# Mutations in a nanobody directed at chorismate mutase

The nanobody covers a patch of chorismate mutase made of helical segments and their adjoining loops. Acidic and basic side chains lie there among asparagines and a few aliphatic residues, while exposed backbone offers further partners for hydrogen bonds.

Target sequence: MIAIRGAITVNVDSKEAILEGTELMLRTIIEENNLNDDEIISIVFSATKDLTQIYPAVAARNLGITCASLLCVQEMYVAESLAKCLRILMHVEKNLLQKDIKHVYLRDAKILRPDLTKKG

Starting nanobody (VHH) sequence: QVQLVESGGGSVQAGGSLRLSCVASGDTYLIRISGWFRQAPGKEREGVAALDTRDGSTYYADSVKGRFTVSLDNAKNTVYLQMNSLKPEDTALYYCAAVGIGFSNTLDPEKYQYWGQGTQVTVSA

Modelled complex:
Amino acid sequence: MIAIRGAITVNVDSKEAILEGTELMLRTIIEENNLNDDEIISIVFSATKDLTQIYPAVAARNLGITCASLLCVQEMYVAESLAKCLRILMHVEKNLLQKDIKHVYLRDAKILRPDLTKKG
Amino acid sequence: QVQLVESGGGSVQAGGSLRLSCVASGDTYLIRISGWFRQAPGKEREGVAALDTRDGSTYYADSVKGRFTVSLDNAKNTVYLQMNSLKPEDTALYYCAAVGIGFSNTLDPEKYQYWGQGTQVTVSA
Repeated sequence: MIAIRGAITVNVDSKEAILEGTELMLRTIIEENNLNDDEIISIVFSATKDLTQIYPAVAARNLGITCASLLCVQEMYVAESLAKCLRILMHVEKNLLQKDIKHVYLRDAKILRPDLTKKG
Repeated sequence: QVQLVESGGGSVQAGGSLRLSCVASGDTYLIRISGWFRQAPGKEREGVAALDTRDGSTYYADSVKGRFTVSLDNAKNTVYLQMNSLKPEDTALYYCAAVGIGFSNTLDPEKYQYWGQGTQVTVSA
């Protein structure tokens, strides 16, 4: 079992922005790691408290993710932390090495993992 | 927010051919796998053919292998099902379907998110 992280920011608290951002983040993880639906065991979504208009897990359903267990949580508040941020923790059952996993940090969320290879 | 519209159904004698079309519109970036399904009266919906748009892989039910070919025209957002050597057993309502993620049993209708309304194919003896 392996774990994949993702994060993205959106520019406005709206259903459309939350869905678009979450769909982009999920699609990127799936494509870069060559994942199928039955390989995804669980996805925990977090949203900062300034994102309120829809559950990010709806984006998983729009992509047709049906096997994974989904949970949405509010991101723990930390003063001066990144605003309008969506994150995921995904557990995957696939014959991959943890070192070969591609974590995904998009838009302003790139600042969360400055130690990843190829700073963007 | 993907709409799928089938066309090309009709009546044909056994041994004949038909080509079905499925035009996708809306948020077509949500489509990874496109599939064709069919349902005859009194039977459950069954997978016929599918195409993975990422790598071009195709999948066929054993009952149609060698006779049916699925293909994609990306420029038109259209998936085709070429049906050759038709048999009366192929008579059914044919549906186009799509989903945004790959999965191991590509002919499982329960995995598909978006569905068309269907087009009738009737093959007479």

Residues are numbered sequentially along each chain, not by an antibody scheme. All structures and outcomes here are computed from a structural model, so they are plausible predictions that no experiment has checked.

At the start, the binder's CDR1 loop lies against target Glu23 and Arg27, and CDR2 reaches target Glu31 and Asn34. CDR3 spans two stretches of the target, one around Asp37 and the other from Asn62 to Thr66. Each candidate is made by mutating the best binder so far, called the incumbent, and is compared with it.

## p.Gln113Leu

Gln113, in the binder's CDR3, only grazes target Arg61, Asn62 and Gly64. With leucine in its place, the modelled interaction becomes much stronger, and the candidate becomes the incumbent. Leu113 rests against target Asn62. A nonpolar side chain probably covers this surface at less cost than glutamine, whose amide must shed water to do so.

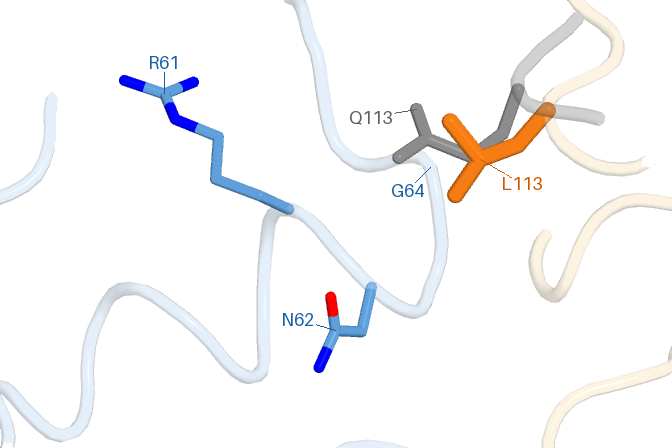
The p.Gln113Leu site beside target Arg61, Asn62 and Gly64, with the old side chain in gray, the new one in orange and target residues in blue. Only one of the repeated predictions is pictured each time, with dashes for its possible hydrogen bonds; a bond that most other predictions lack is treated as absent in the text.

## p.Leu30Met + p.Arg32Trp + p.Phe103Tyr + p.Tyr114Gln

Binder Leu30 lies against target Glu23, Asn62 and Leu63, and binder Tyr114 hydrogen-bonds to the backbone of that asparagine. Arg32 brushes target Leu35, as Phe103 does target Asn36 and Asp37. Together, the four mutations greatly weaken the modelled interaction.

Met30 keeps the leucine's partners, Trp32 meets target Ile30 and Glu31, and Tyr103 meets target Asp38. Gln114, however, loses touch with the target, and hydrogen bonds from binder Tyr29 to target Glu23 and from binder Arg54 to target Asn34 disappear. These losses may outweigh the added packing, though no single mutation can be blamed.

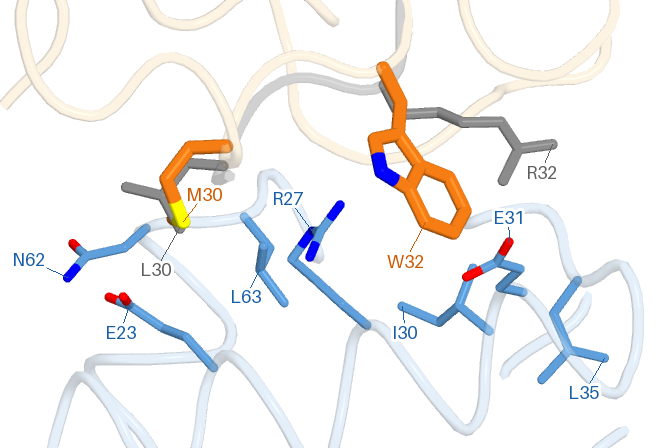
The p.Leu30Met and p.Arg32Trp sites, with target residues including Glu23, Ile30, Glu31 and Leu63.

## p.Gly102Arg + p.Leu113Ile

Binder Gly102 forms a main-chain hydrogen bond with target Asp37, while Leu113 sits on target Asn62. The modelled interaction gets stronger, and both mutations are carried forward.

Arg102 preserves the main-chain bond and adds hydrogen bonds to target Asn36 and to both the side chain and backbone of target Asn34, which loses its bond to binder Arg54. Ile113 settles on target Gly64. The arginine's reach and multiple hydrogen-bond donors plausibly explain the gain, but its effect is not separated from the isoleucine's.

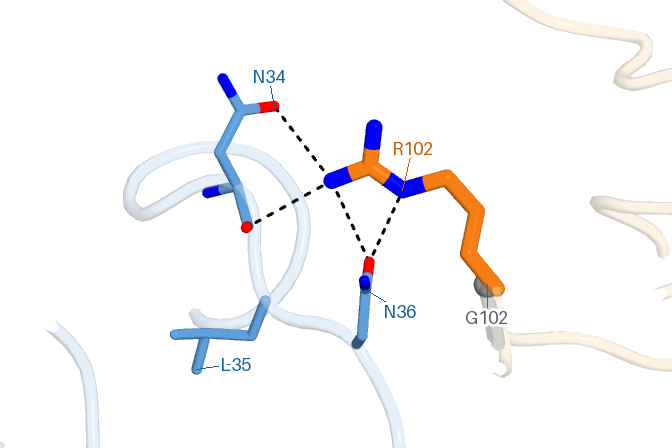
The p.Gly102Arg site with target Asn34, Leu35 and Asn36.

## p.Tyr29Arg

Binder Tyr29 leans on target Glu23 and hydrogen-bonds to it. Arginine leaves the modelled interaction essentially unchanged, so the incumbent stays. Arg29 lies against target Arg27 and bonds to it through its own backbone, bringing two positive charges together. Binder Asp27 likewise approaches the negative target Glu23, while binder Ile113 gains contact with target Asn62. Gains and penalties seem to cancel, suggesting that the tyrosine's hydrogen bond is replaceable.

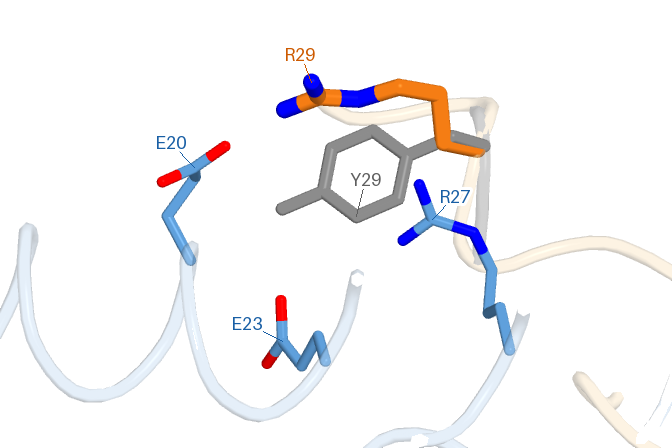
The p.Tyr29Arg site with target Glu20, Glu23 and Arg27.

## p.Val99Leu + p.Gly100Val

Binder Val99 skims target Leu63 and Gly64, and Gly100 shares a backbone hydrogen bond with that leucine. The modelled interaction is much weaker with this pair.

Leu99 makes no lasting contact, and Val100 touches target Leu63 without the backbone bond. Binder Leu30 shifts from target Glu23 and Leu63 to Arg27, and binder Tyr29 loses its hydrogen bond. A new salt bridge from binder Arg32 to target Glu31 apparently does not compensate. Valine branches close to the backbone and may distort the loop, although Leu99 could also contribute.

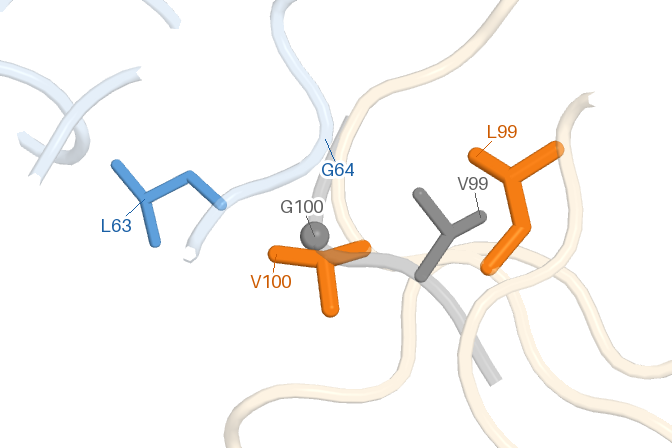
The p.Val99Leu and p.Gly100Val sites with target Leu63 and Gly64.

## p.Leu30Asp

In the incumbent, binder Leu30 nestles against target Glu23 and Leu63. Aspartate makes the modelled interaction much weaker. Asp30 still touches target Leu63 and forms a salt bridge with target Arg27, but its charge sits near target Glu23, which loses its bond to binder Tyr29. Repulsion and the cost of burying a carboxylate probably exceed the value of the salt bridge.

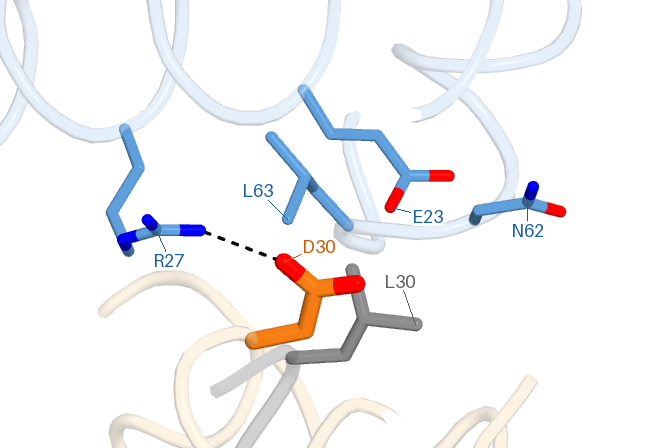
The p.Leu30Asp site with target Glu23, Arg27, Asn62 and Leu63.

## p.Leu30Arg + p.Tyr114Gln

This candidate replaces both the leucine that contacts target Glu23 and Leu63 and the tyrosine that bonds to the backbone of target Asn62. The modelled interaction weakens. Arg30 forms a salt bridge with target Glu23 but leaves target Leu63, Gln114 finds no stable partner, and binder Tyr29 loses its hydrogen bond. The complementary charge seems insufficient to repay the losses at the two sites.

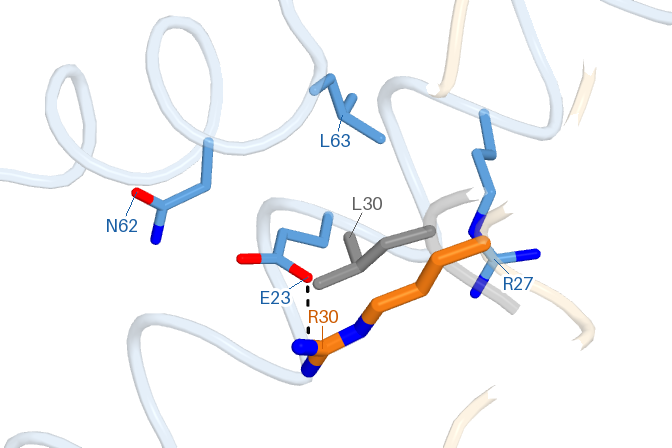
The p.Leu30Arg site with target Glu23, Arg27, Asn62 and Leu63.

## p.Tyr29Arg + p.Arg32Gln + p.Arg54Gly + p.Arg102Tyr

Binder Tyr29 bonds to target Glu23, Arg54 rests on target Glu31, and Arg32 grazes the same glutamate. Binder Arg102 bonds to target Asn34, Asn36 and Asp37. The result is a far weaker modelled interaction. The binder cannot be placed reliably, so its new contacts are unknown. Removing three arginines from beside a largely acidic surface is one possible cause.

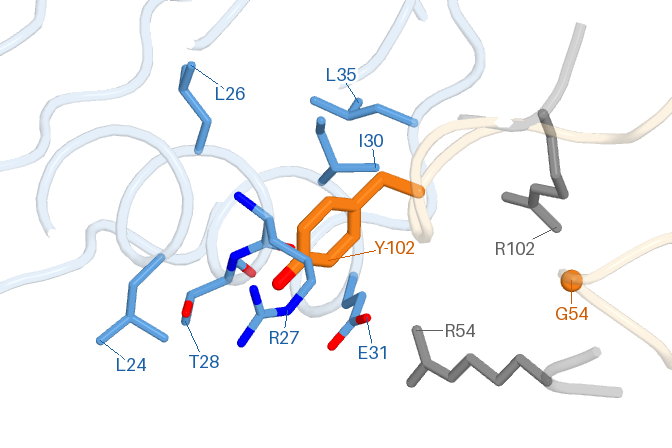
The p.Arg102Tyr and p.Arg54Gly sites, laid onto the incumbent's pose, with target residues including Arg27, Ile30, Glu31 and Leu35.

## p.Leu30Gly

Here the binder side chain that meets target Glu23 and Leu63 is removed altogether. The modelled interaction weakens sharply. Gly30 makes only glancing contact with target Arg27, while target Glu23 loses its bond to binder Tyr29 and has binder Asp27 nearby. Because this mutation introduces no charge, it suggests that the leucine's bulk matters in itself, for packing or for holding CDR1 in shape.

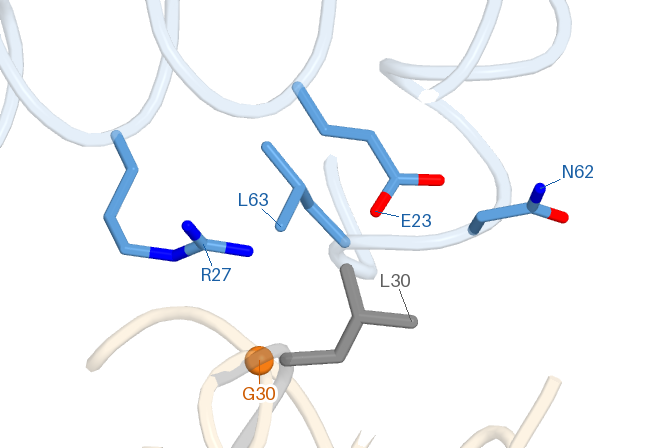
The p.Leu30Gly site with target Glu23, Arg27, Asn62 and Leu63.

## p.Ser104Ala + p.Tyr114Gly

Binder Ser104 hydrogen-bonds to target Asp38, and Tyr114 to the backbone of target Asn62. Trimming both gives a weaker modelled interaction. Neither replacement keeps hold of the target, although binder Ile113 gains contact with target Asn62. Either lost hydrogen bond could account for the decline.

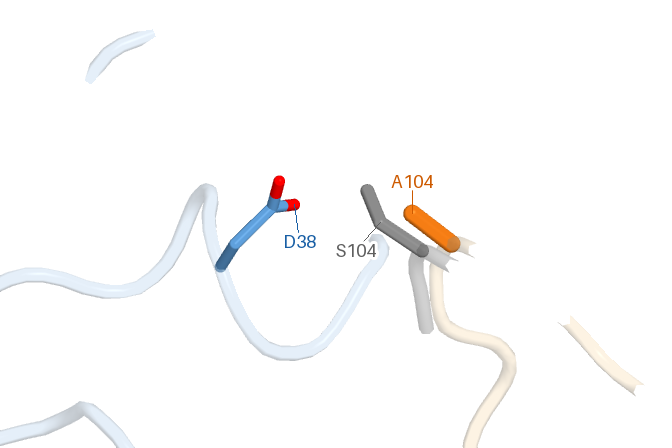
The p.Ser104Ala site with target Asp38.

## p.Ser104His

The binder serine that bonds to target Asp38 is now changed alone. The modelled interaction holds about level, and the incumbent is retained. His104 also bonds to target Asp38, and binder Arg102 adds packing against target Asn36. One polar side chain apparently stands in for the other.

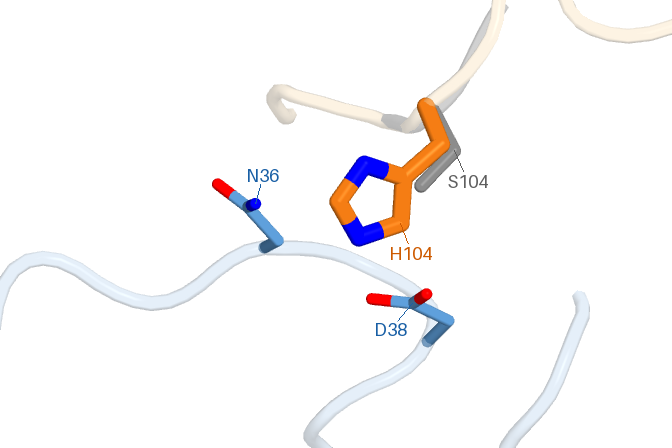
The p.Ser104His site with target Asn36 and Asp38.

## p.Tyr114Asp

Binder Tyr114, which reaches the backbone of target Asn62, becomes aspartate. A much weaker modelled interaction follows. Asp114 has no persistent contact with the target, and binder Leu30 slips off target Leu63. Aspartate is probably too short to replace the tyrosine, and it offers a negative charge in place of a ring and a hydroxyl donor.

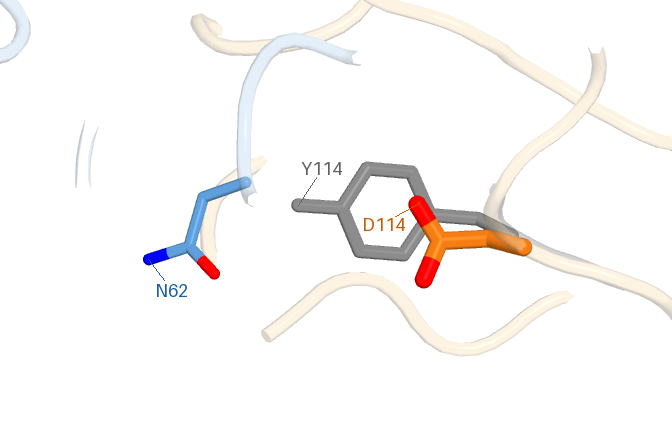
The p.Tyr114Asp site with target Asn62.

## p.Arg102Gly + p.Tyr114Asn

Binder Arg102 bonds to target Asn34, Asn36 and Asp37, and Tyr114 to the backbone of target Asn62. With both replaced, the modelled interaction is far weaker. Gly102 retains only the main-chain bond to target Asp37, and Asn114 is disengaged. Binder Arg54 recovers its bond to target Asn34, but this seems too little to offset losses on both stretches that CDR3 holds.

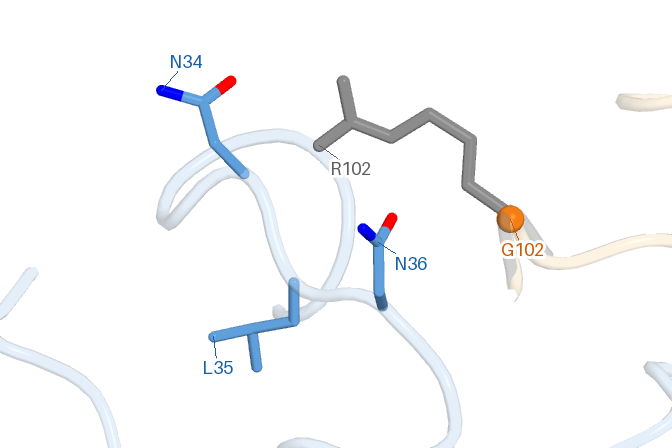
The p.Arg102Gly site with target Asn34, Leu35 and Asn36.

## p.Ile101Tyr + p.Arg102Tyr

Binder Ile101 fits among target Ile30, Asn36, Asp37 and Gly64, next to the bonds from binder Arg102 to target Asn34, Asn36 and Asp37. Two tyrosines weaken the modelled interaction severely. No dependable arrangement of the complex emerges, so contacts cannot explain the result. A ring may be too large for the isoleucine's niche, and losing the arginine may add to the cost.

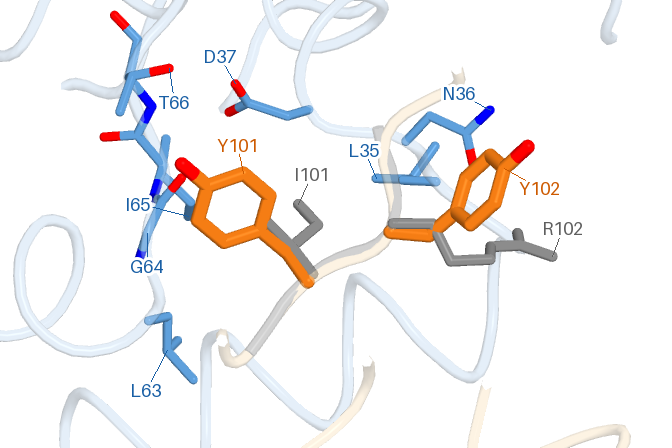
The p.Ile101Tyr and p.Arg102Tyr sites, laid onto the incumbent's pose, with target Leu35 to Asp37 and Leu63 to Thr66.

## p.Leu30Phe + p.Gly100Thr

Both binder residues meet target Leu63, Gly100 through its backbone and Leu30 through a side chain that also touches target Glu23. The modelled interaction becomes much weaker.

Thr100 hydrogen-bonds to the backbone of target Leu63, but Phe30 lies on target Arg27 instead of the leucine's partners. Binder Tyr29 and Tyr114 both lose their hydrogen bonds, despite extra packing by binder Arg102 and Ile113. The ring, the branched threonine or both may shift how the binder sits.

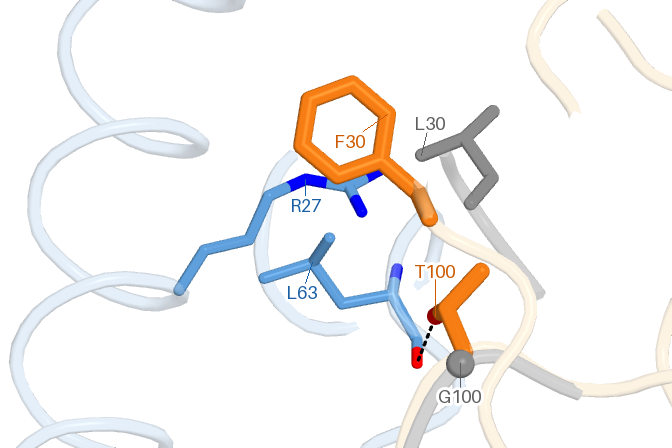
The p.Leu30Phe and p.Gly100Thr sites with target Arg27 and Leu63, the incumbent being laid onto the candidate's pose.

## p.Gly100Arg + p.Arg102Lys + p.Ser104Gly + p.Ile113Leu

In CDR3, Gly100 bonds to target Leu63, Arg102 to target Asn34, Asn36 and Asp37, and Ser104 to target Asp38, while Ile113 covers target Gly64. Changing all four leaves the modelled interaction far weaker. The binder's placement is too uncertain to assign contacts or a cause. Conceivably, lysine cannot reproduce the arginine's bonds, or Arg100 is repelled by target Arg27.

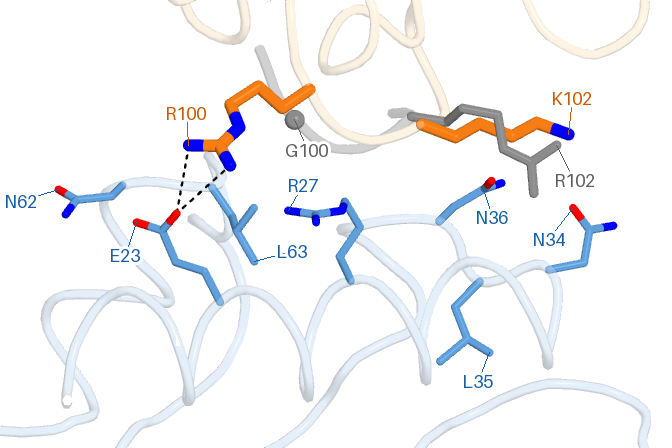
The p.Arg102Lys and p.Gly100Arg sites, with target residues including Arg27, Asn34, Asn36 and Leu63.

## p.Tyr29Arg + p.Ser34Ala + p.Gly100Trp + p.Ser104Gln

Binder Tyr29, Gly100 and Ser104 hydrogen-bond to target Glu23, Leu63 and Asp38, respectively, while binder Ser34 has no regular target contact. The modelled interaction strengthens, and all four mutations pass into the incumbent.

Trp100 gives up the backbone bond but spreads across target Arg27, Ile30, Glu31 and Leu63. Arg29 sits near the like-charged target Arg27, Ala34 stays out of contact, and Gln104 only brushes target Asn36 and Asp38. Binder Ile101 exchanges target Ile30 for Ile65, binder Leu30 leaves target Leu63, binder Arg102 loses its bond to target Asn36, and binder Asp27 nears target Glu23.

The broad indole ring plausibly repays these losses by covering aliphatic residues and the carbon stems of charged ones. That p.Tyr29Arg alone is neutral fits this reading, but no candidate isolates the tryptophan.

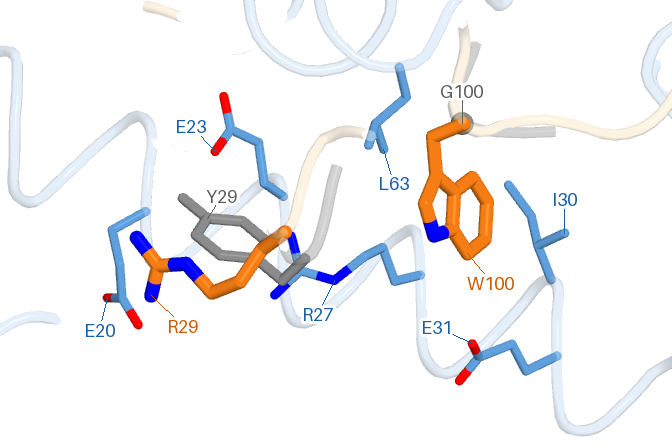
The p.Gly100Trp and p.Tyr29Arg sites, with target residues including Glu23, Arg27, Ile30, Glu31 and Leu63.

## The resulting design and the target's preferences

The best design overall is p.Tyr29Arg + p.Ser34Ala + p.Gly100Trp + p.Gly102Arg + p.Ser104Gln + p.Gln113Ile. Its modelled interaction is much stronger than that of the starting nanobody, and its interface is predicted with confidence.

Final sequence: QVQLVESGGGSVQAGGSLRLSCVASGDTRLIRIAGWFRQAPGKEREGVAALDTRDGSTYYADSVKGRFTVSLDNAKNTVYLQMNSLKPEDTALYYCAAVWIRFQNTLDPEKYIYWGQGTQVTVSA

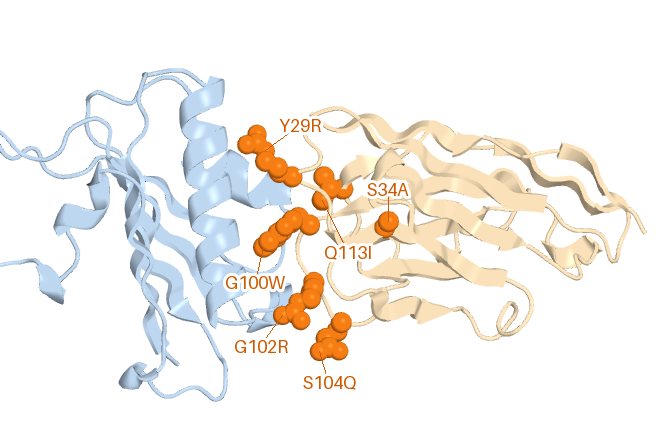
The whole final complex, with the target in pale blue, the binder in pale orange and side chains that differ from the start as orange spheres.

The predictions favor an interface carried mainly by CDR3. Binder Trp100 covers the helical surface around target Ile30, and binder Ile101 fits between the two target loops while bonding to the backbone of target Leu63. Binder Arg102 holds target Asn34 and the backbone of Asp37. Position 113 favors an aliphatic residue over glutamine, and position 114 favors tyrosine, which reaches the backbone of target Asn62. Binder Lys111, never varied, pairs with target Asp37 and bonds to target Thr66.

Outside CDR3, the preferred design keeps binder Leu30 against target Glu23 and Asn62, and binder Arg54 in a salt bridge with target Glu31. Binder positions 29 and 104 appear more tolerant, accepting arginine and other polar residues, respectively.

The predictions most clearly disfavor aspartate or glycine at binder position 30 and aspartate at 114, and every other candidate that replaces either residue also fares worse. On the less direct evidence of combined mutations, they discourage valine, threonine or arginine at 100, tyrosine at 101, and the loss of Arg102. Overall, they favor adding nonpolar coverage while keeping the hydrogen bonds of binder Arg102 and Tyr114 to the target's backbone.